Fitting a Minibinder to a DUF2383 Domain-Containing Protein

The site on this DUF2383 domain-containing protein poses a problem of mixed chemistry. Its helices and a neighbouring loop present oily side chains, which favor burial, among charged and polar ones, which need partners if they are to give up water. A 70-residue minibinder must accommodate both. Every structure and binding outcome described here is computed, not measured.

Target sequence: MASMESVKSKLEILAIEEDKLANKYHDMMLDTNLSNIRMFLEAFVKAREEFSRDIYNFLNNKYVINNENKTLRKLYDIQATRHLISKEKIDPNSLQNVLLYISKAETETFSSYEAILSDMEESSMKEKFSNIVERRKRVMLKADNIYHDMIETRV

Starting binder: SFDLDLAAKAIKAAGGDEALKAKLKQVFSEAKDVIANAGKMSDKEVEDRLDALEDRYLYLILEIDNSNNQ

Modelled complex:
Amino acid sequence: MASMESVKSKLEILAIEEDKLANKYHDMMLDTNLSNIRMFLEAFVKAREEFSRDIYNFLNNKYVINNENKTLRKLYDIQATRHLISKEKIDPNSLQNVLLYISKAETETFSSYEAILSDMEESSMKEKFSNIVERRKRVMLKADNIYHDMIETRV
Amino acid sequence: SFDLDLAAKAIKAAGGDEALKAKLKQVFSEAKDVIANAGKMSDKEVEDRLDALEDRYLYLILEIDNSNNQ
């Protein structure tokens, strides 16, 4: 019982994290003057929105959704704001800055999926969520591989 | 996954780079073929092929010449 509510709360926070990251990518997309960066960011905005929907759909199928979850969202918003504020502004016209930011953000978010999956005890729930985790891993690896191929391999 | 709005935007952004436009058109044509033949493949095969095509797409859009922003 307590571990199921803890997992539910972590999934709700994860969906909010995906929404906030989508908004960050979208802001950079609007701020850049470079078509290649804009289109790259748009792909990741769409990916974040898709995973946020997948998490909410998972929650709706497995849990009774508590519409009075405003206190948790308020605490997460404060923590997320402090986390984002500790980061310097990203130059949206620097391909290196944008690719590095995406690679790090995708990796950090993916580690939250793994942590939640490891906390799941019910095998049917774990199997269904593991499919989401595998799809999220593929996106994280794309971001990481592209950063390495485009930026770190040019010596 | 792919959608038609991304294809049109990417091809327009490639501008006068006919080689890049051809590569982009090929990626989206292959994606359409995978979707059209999805009934003959497992869900995993479809997913794997679309994932690889998306990867090719992401590398190609980074080749877009930004002078086309004018």

Each step edits the working design, the best binder so far. Residues belong to the binder unless identified as the target's.

Step 1. With D43E, would the modelled binder hold the target more firmly?

Prediction: No, about as firmly as before. Neither Asp43 nor the longer Glu43, in helix 3, keeps steady contact with the target. The edit is dropped.

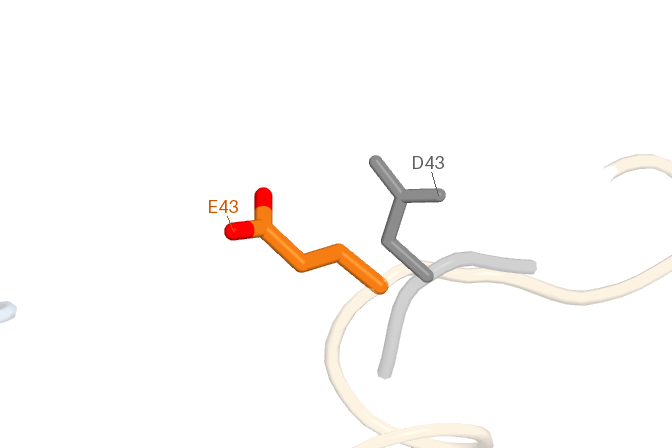
D43E, with no target residue near enough to draw; close-ups show old side chains in gray, new ones in orange and target residues in blue. The close-ups each come from a single predicted structure, whose polar contacts are dashed; the text follows the consensus of the predictions, so the two can differ.

Step 2. Does L6E+D48E raise predicted binding?

Prediction: It doesn't; binding is flat. In helix 1, Leu6 only grazes the target, whereas Glu6 forms a salt bridge with target Lys46 but sits near the like charge of target Glu42. In helix 3, Glu48 loses Asp48's bridge to target Arg138. Gains and losses may cancel, and neither edit is kept.

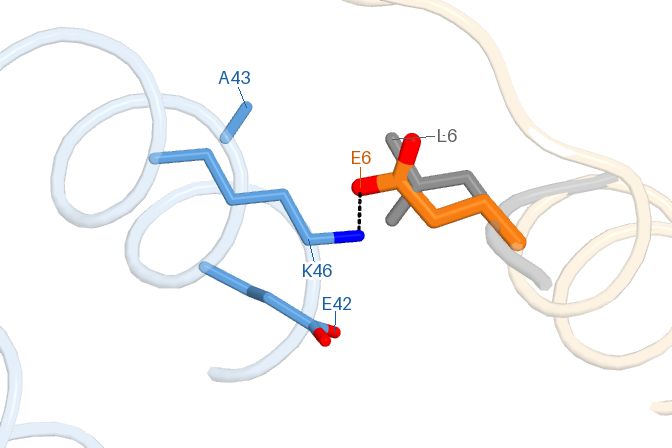
L6E beside target Glu42, Ala43 and Lys46.

Step 3. Suppose L58I is swapped in. Is that an upgrade for computed binding?

Prediction: No, a large downgrade. Leu58, in helix 3, nestles against target Phe40, Phe44, Lys142 and Ile146; Ile58 retains only the target's Phe40 and Ile146. Isoleucine is just as oily but branches closer to the backbone, so shape is the likely problem. Leu58 stays.

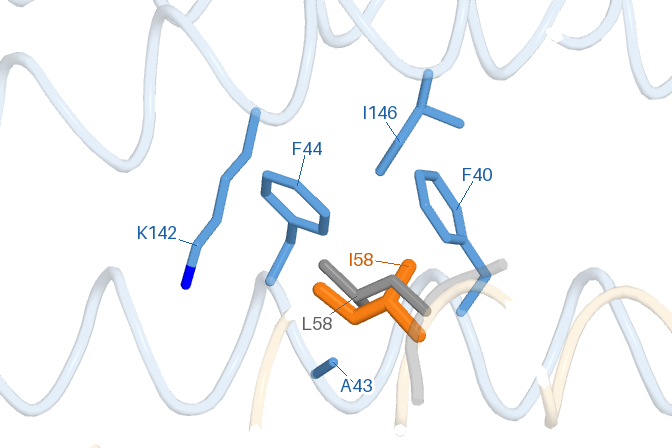
L58I among target Phe40, Phe44, Lys142 and Ile146.

Step 4. Does D51Y+D55Y leave predicted binding unchanged?

Prediction: No, binding falls sharply. In helix 3, Asp51 makes a salt bridge and a backbone hydrogen bond with target Lys142, which Asp55 brushes. The variant cannot be placed reliably, so its contacts are unknown. Bulky neutral rings plausibly suit this positive patch less than small acids do, though neither edit is tested alone. Both are discarded.

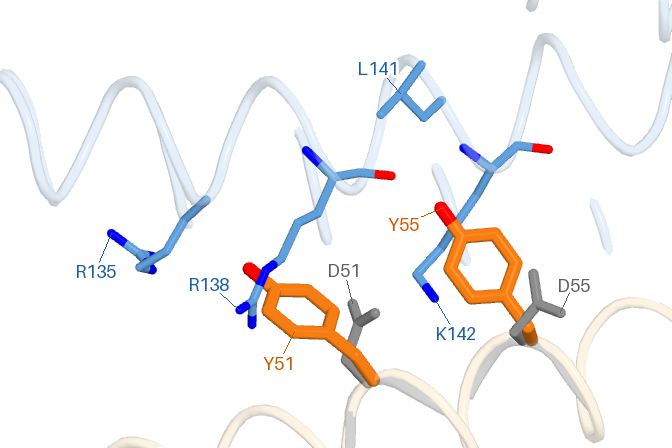
D51Y+D55Y laid onto the earlier pose, near target Arg135, Arg138, Leu141 and Lys142.

Step 5. Would ordering L58I+L62Y be expected to give a better binder?

Prediction: No, a far worse one. Leu62, a helical turn beyond Leu58, lies against target Phe40 and Met150. With both leucines replaced, no trustworthy arrangement emerges. Tyrosine may crowd the patch, but L58I is already damaging alone, so the cost of L62Y is unclear. Both leucines remain.

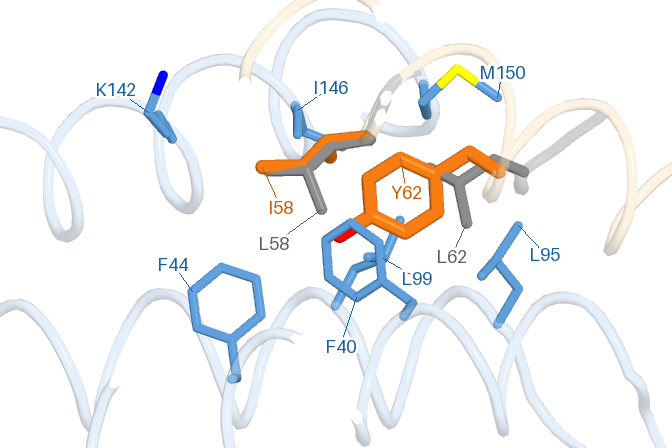
L58I+L62Y laid onto the earlier pose, with target Phe40, Phe44, Leu95, Ile146 and Met150.

Step 6. Imagine the working design changed only by Y59N+N66Q. How would its modelled affinity compare?

Prediction: Much lower. Tyr59, in helix 3, rests on target Ile146 and Asp149 and hydrogen-bonds to the latter; the shorter Asn59 scarcely reaches either. Asn66, in the following loop, touches target Leu34 and hydrogen-bonds to target Ser35 and Asn36, while Gln66 merely skims target Thr153. Either loss could explain the fall, and the pair is rejected.

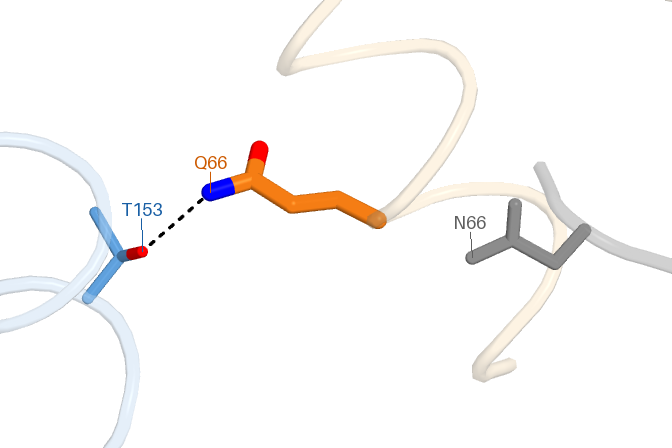
N66Q near target Thr153, with the old binder laid onto the new pose.

Step 7. With K9H+N69H, would the binder be expected to grip more firmly?

Prediction: No, about as firmly. In helix 1, His9 preserves Lys9's contact with target Met39 and replaces its salt bridge to target Glu42 with packing and a hydrogen bond, perhaps a fair exchange. In the tail, His69 gives up Asn69's contacts with target Leu34 and Ser35, suggesting that these matter little. The working design stands.

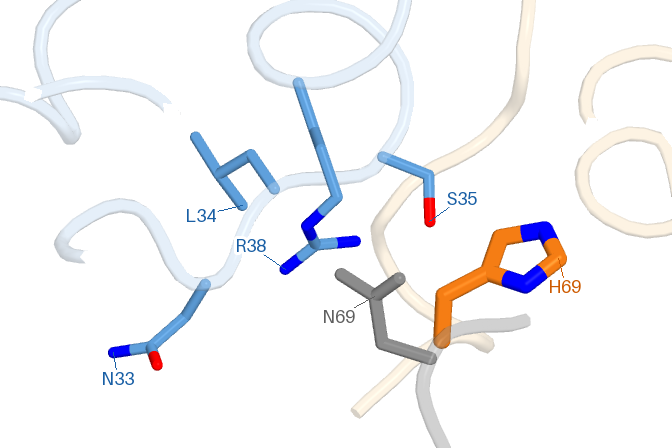
N69H with target Asn33, Leu34, Ser35 and Arg38.

Step 8. Does D33E+E54M raise computed binding?

Prediction: It does. Glu54, in helix 3, hardly meets target Lys142, but Met54 settles against it, and neighbouring Asp55 gains packing and a salt bridge there. Lysine has a hydrocarbon stem beneath its charged tip, so an oily partner beside an acid may suit it well. Position 33, in helix 2, has no lasting target contact either way, making E54M the likelier cause, though it is not isolated. Both edits join the working design.

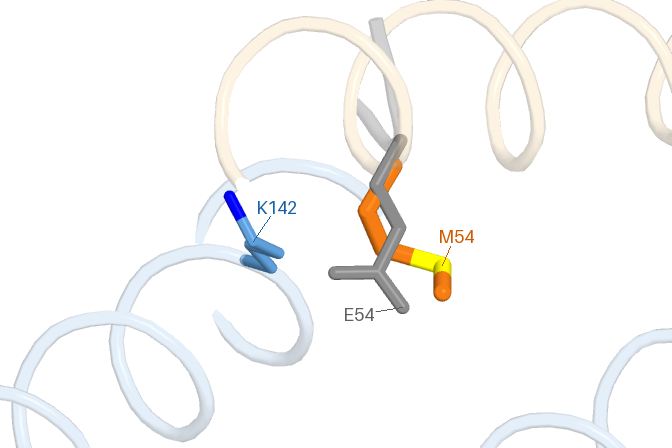
E54M beside target Lys142.

Step 9. Suppose Y57L+D65P is swapped in. Is that an upgrade for predicted binding?

Prediction: Yes, an upgrade. Tyr57, in helix 3, grazes target Met39 and Ala43, while Leu57 has no steady contact. In the loop, Pro65 just reaches target Ser35, where Asp65 had no regular partner. Leu62 gains a backbone hydrogen bond to target Asn36, but Asn69 lets go of target Ser35. These contacts do not clearly explain the gain; proline may help by stiffening the loop. Both edits carry forward.

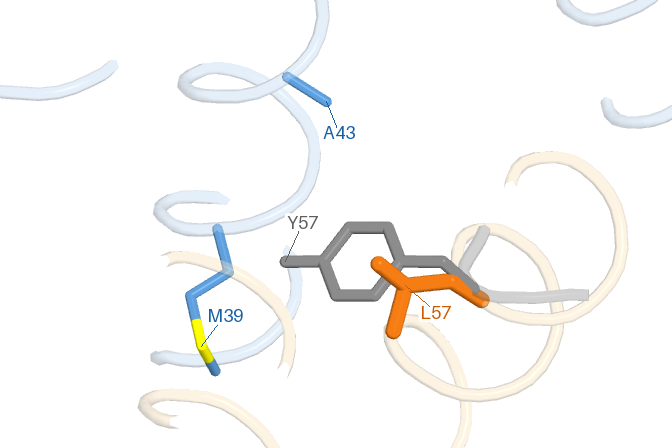
Y57L near target Met39 and Ala43.

Step 10. Does L58V+I61S leave modelled binding unchanged?

Prediction: No, it drops steeply. Of Leu58's partners, Val58 keeps only target Phe40. Ile61, also in helix 3, covers target Asn36, Met39 and Phe40, whereas small, polar Ser61 makes only glancing contact. Asp48's bridge to target Arg138 also disappears. Shrinking both side chains probably leaves the oily patch poorly covered. Neither edit is kept.

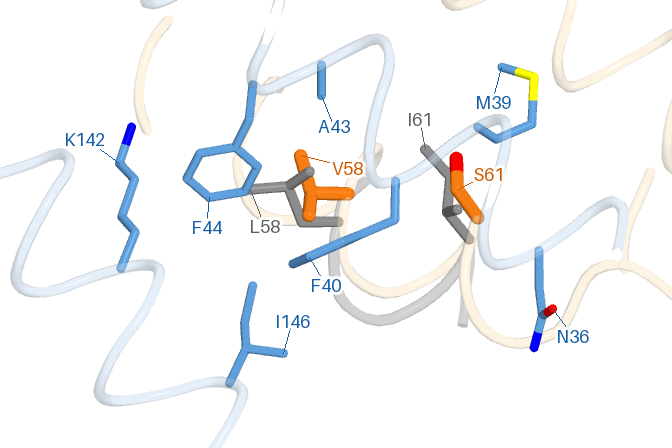
L58V+I61S with target Asn36, Met39, Phe40, Phe44 and Ile146.

Step 11. Would ordering S1P+K9E be expected to give a better binder?

Prediction: No, an equivalent one. At the chain's start, serine and proline alike brush target Glu50. Glu9 turns the salt bridge with target Glu42 into a meeting of like charges, but gains contact with target Met39. That bridge therefore seems dispensable. The pair is set aside.

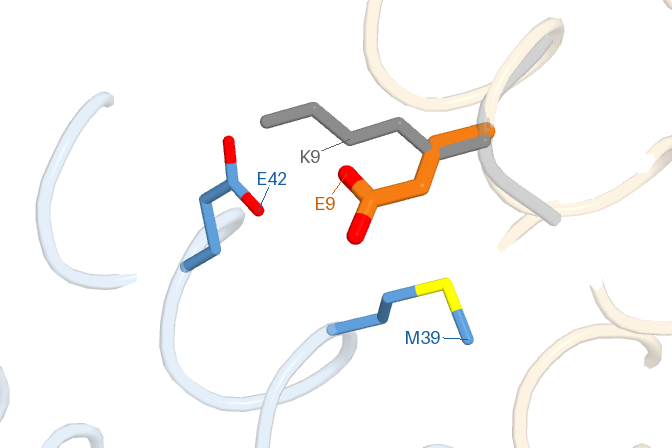
K9E beside target Met39 and Glu42.

Step 12. Imagine a version differing only by A13L+Q70K. How would its predicted affinity compare?

Prediction: Roughly unchanged. Leu13, in helix 1, leans on target Met39 just as Ala13 does, finding no new partner for its extra bulk. At the chain's end, neither Gln70 nor Lys70 steadily engages the target. The edits are dropped.

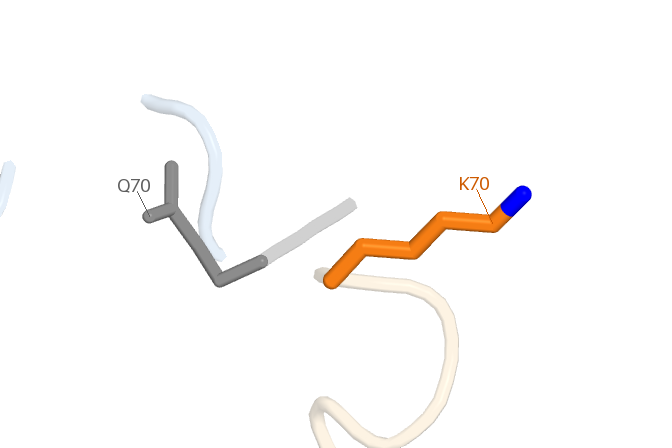
Q70K, with the old binder laid onto the new pose and no target residue near enough to draw.

Step 13. With A13T, would the modelled binder hold on more firmly?

Prediction: No, about as firmly as before. Thr13 keeps alanine's contact with target Met39, which Ala10 now touches and Ile64 leaves. Position 13 appears tolerant of both size and polarity. Ala13 stays.

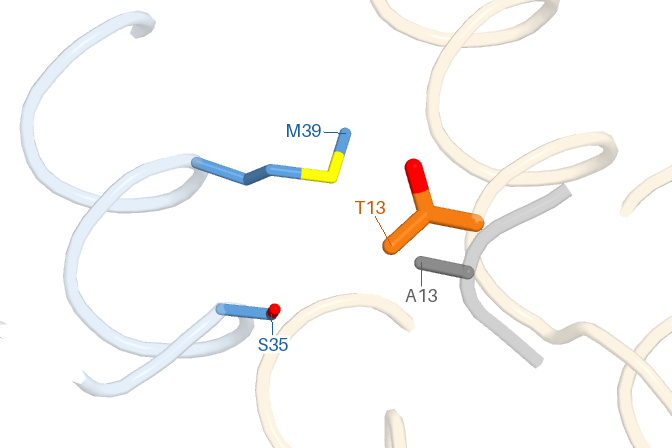
A13T with target Ser35 and Met39.

Step 14. Does L6V raise predicted binding?

Prediction: It does. Leu6 lies against target Met39, Glu42 and Ala43; Val6 instead meets target Glu42, Ala43 and Lys46. Lys9 gains packing with target Met39 and Glu42, and Leu62 with target Leu95. The compact valine may let the helices seat better, outweighing the loss of Asp3's bridge to target Lys46 and Leu62's backbone hydrogen bond. The edit is adopted.

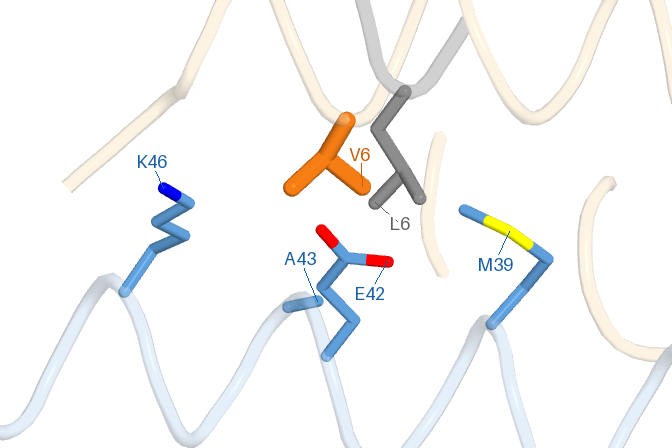
L6V among target Met39, Glu42, Ala43 and Lys46.

Step 15. Suppose A10K+I61L is swapped in. Is that an upgrade for computed binding?

Prediction: No, a severe downgrade. Ala10, in helix 1, only skims target Met39; Lys10 hydrogen-bonds to that residue's backbone and forms a salt bridge with target Glu42. Leu61 keeps Ile61's partners, target Met39 and Phe40. However, Val6 loses its hold on target Glu42 and Ala43. The long lysine may displace helix 1, or leucine may fit less snugly; this step cannot separate them. Both are rejected.

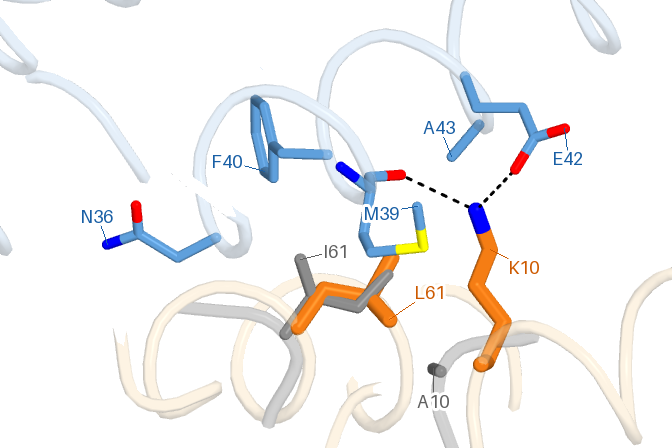
A10K+I61L with target Asn36, Met39, Phe40, Glu42 and Ala43.

Step 16. Does K9T+N66E leave predicted binding unchanged?

Prediction: No, binding goes down. Thr9 still touches target Met39 but loses target Glu42. Glu66 stays against target Leu34 but lacks Asn66's hydrogen bond to the backbone of target Asn36, perhaps because a carboxylate cannot donate one as an amide can. Since position 9 seems tolerant in earlier steps, N66E is the stronger suspect. Neither edit is kept.

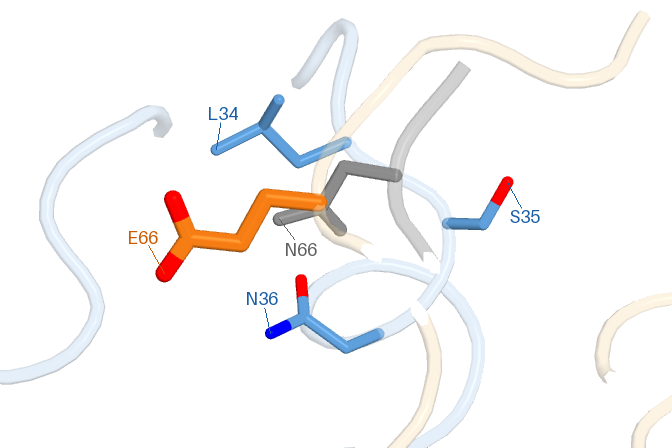
N66E beside target Leu34, Ser35 and Asn36.

The best design overall carries L6V+D33E+E54M+Y57L+D65P. It is predicted to bind far better than the start, with a confidently modelled interface.

Final binder: SFDLDVAAKAIKAAGGDEALKAKLKQVFSEAKEVIANAGKMSDKEVEDRLDALMDRLLYLILEIPNSNNQ

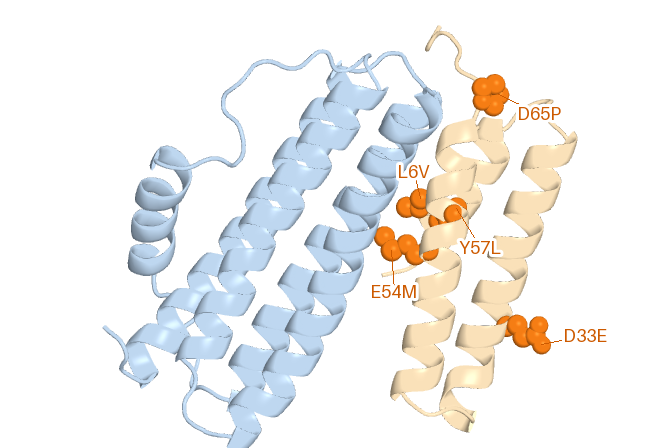
The final complex, with the target pale blue, the binder pale orange and side chains that differ from the start as orange spheres.

The predictions favor a closely fitted oily core on helix 3: Leu58, Ile61 and Leu62 around target Phe40. Leucine at 58 has the clearest support, since even isoleucine fares badly. Evidence from paired edits supports Tyr59's ring and hydroxyl at target Ile146 and Asp149, acids at 51 and 55 with methionine at 54 around target Lys142, and Asn66's amide at target Asn36. Leu57 and Pro65 help as a pair, and compact Val6 helps by itself, while positions 9, 13, 43 and the chain ends appear permissive.

The predictions discourage shrinking or reshaping the core, putting aromatic rings in place of the acids at 51 and 55, and replacing Asn66 with longer side chains. They also suggest that a new salt bridge is a poor bargain when existing packing is lost with it.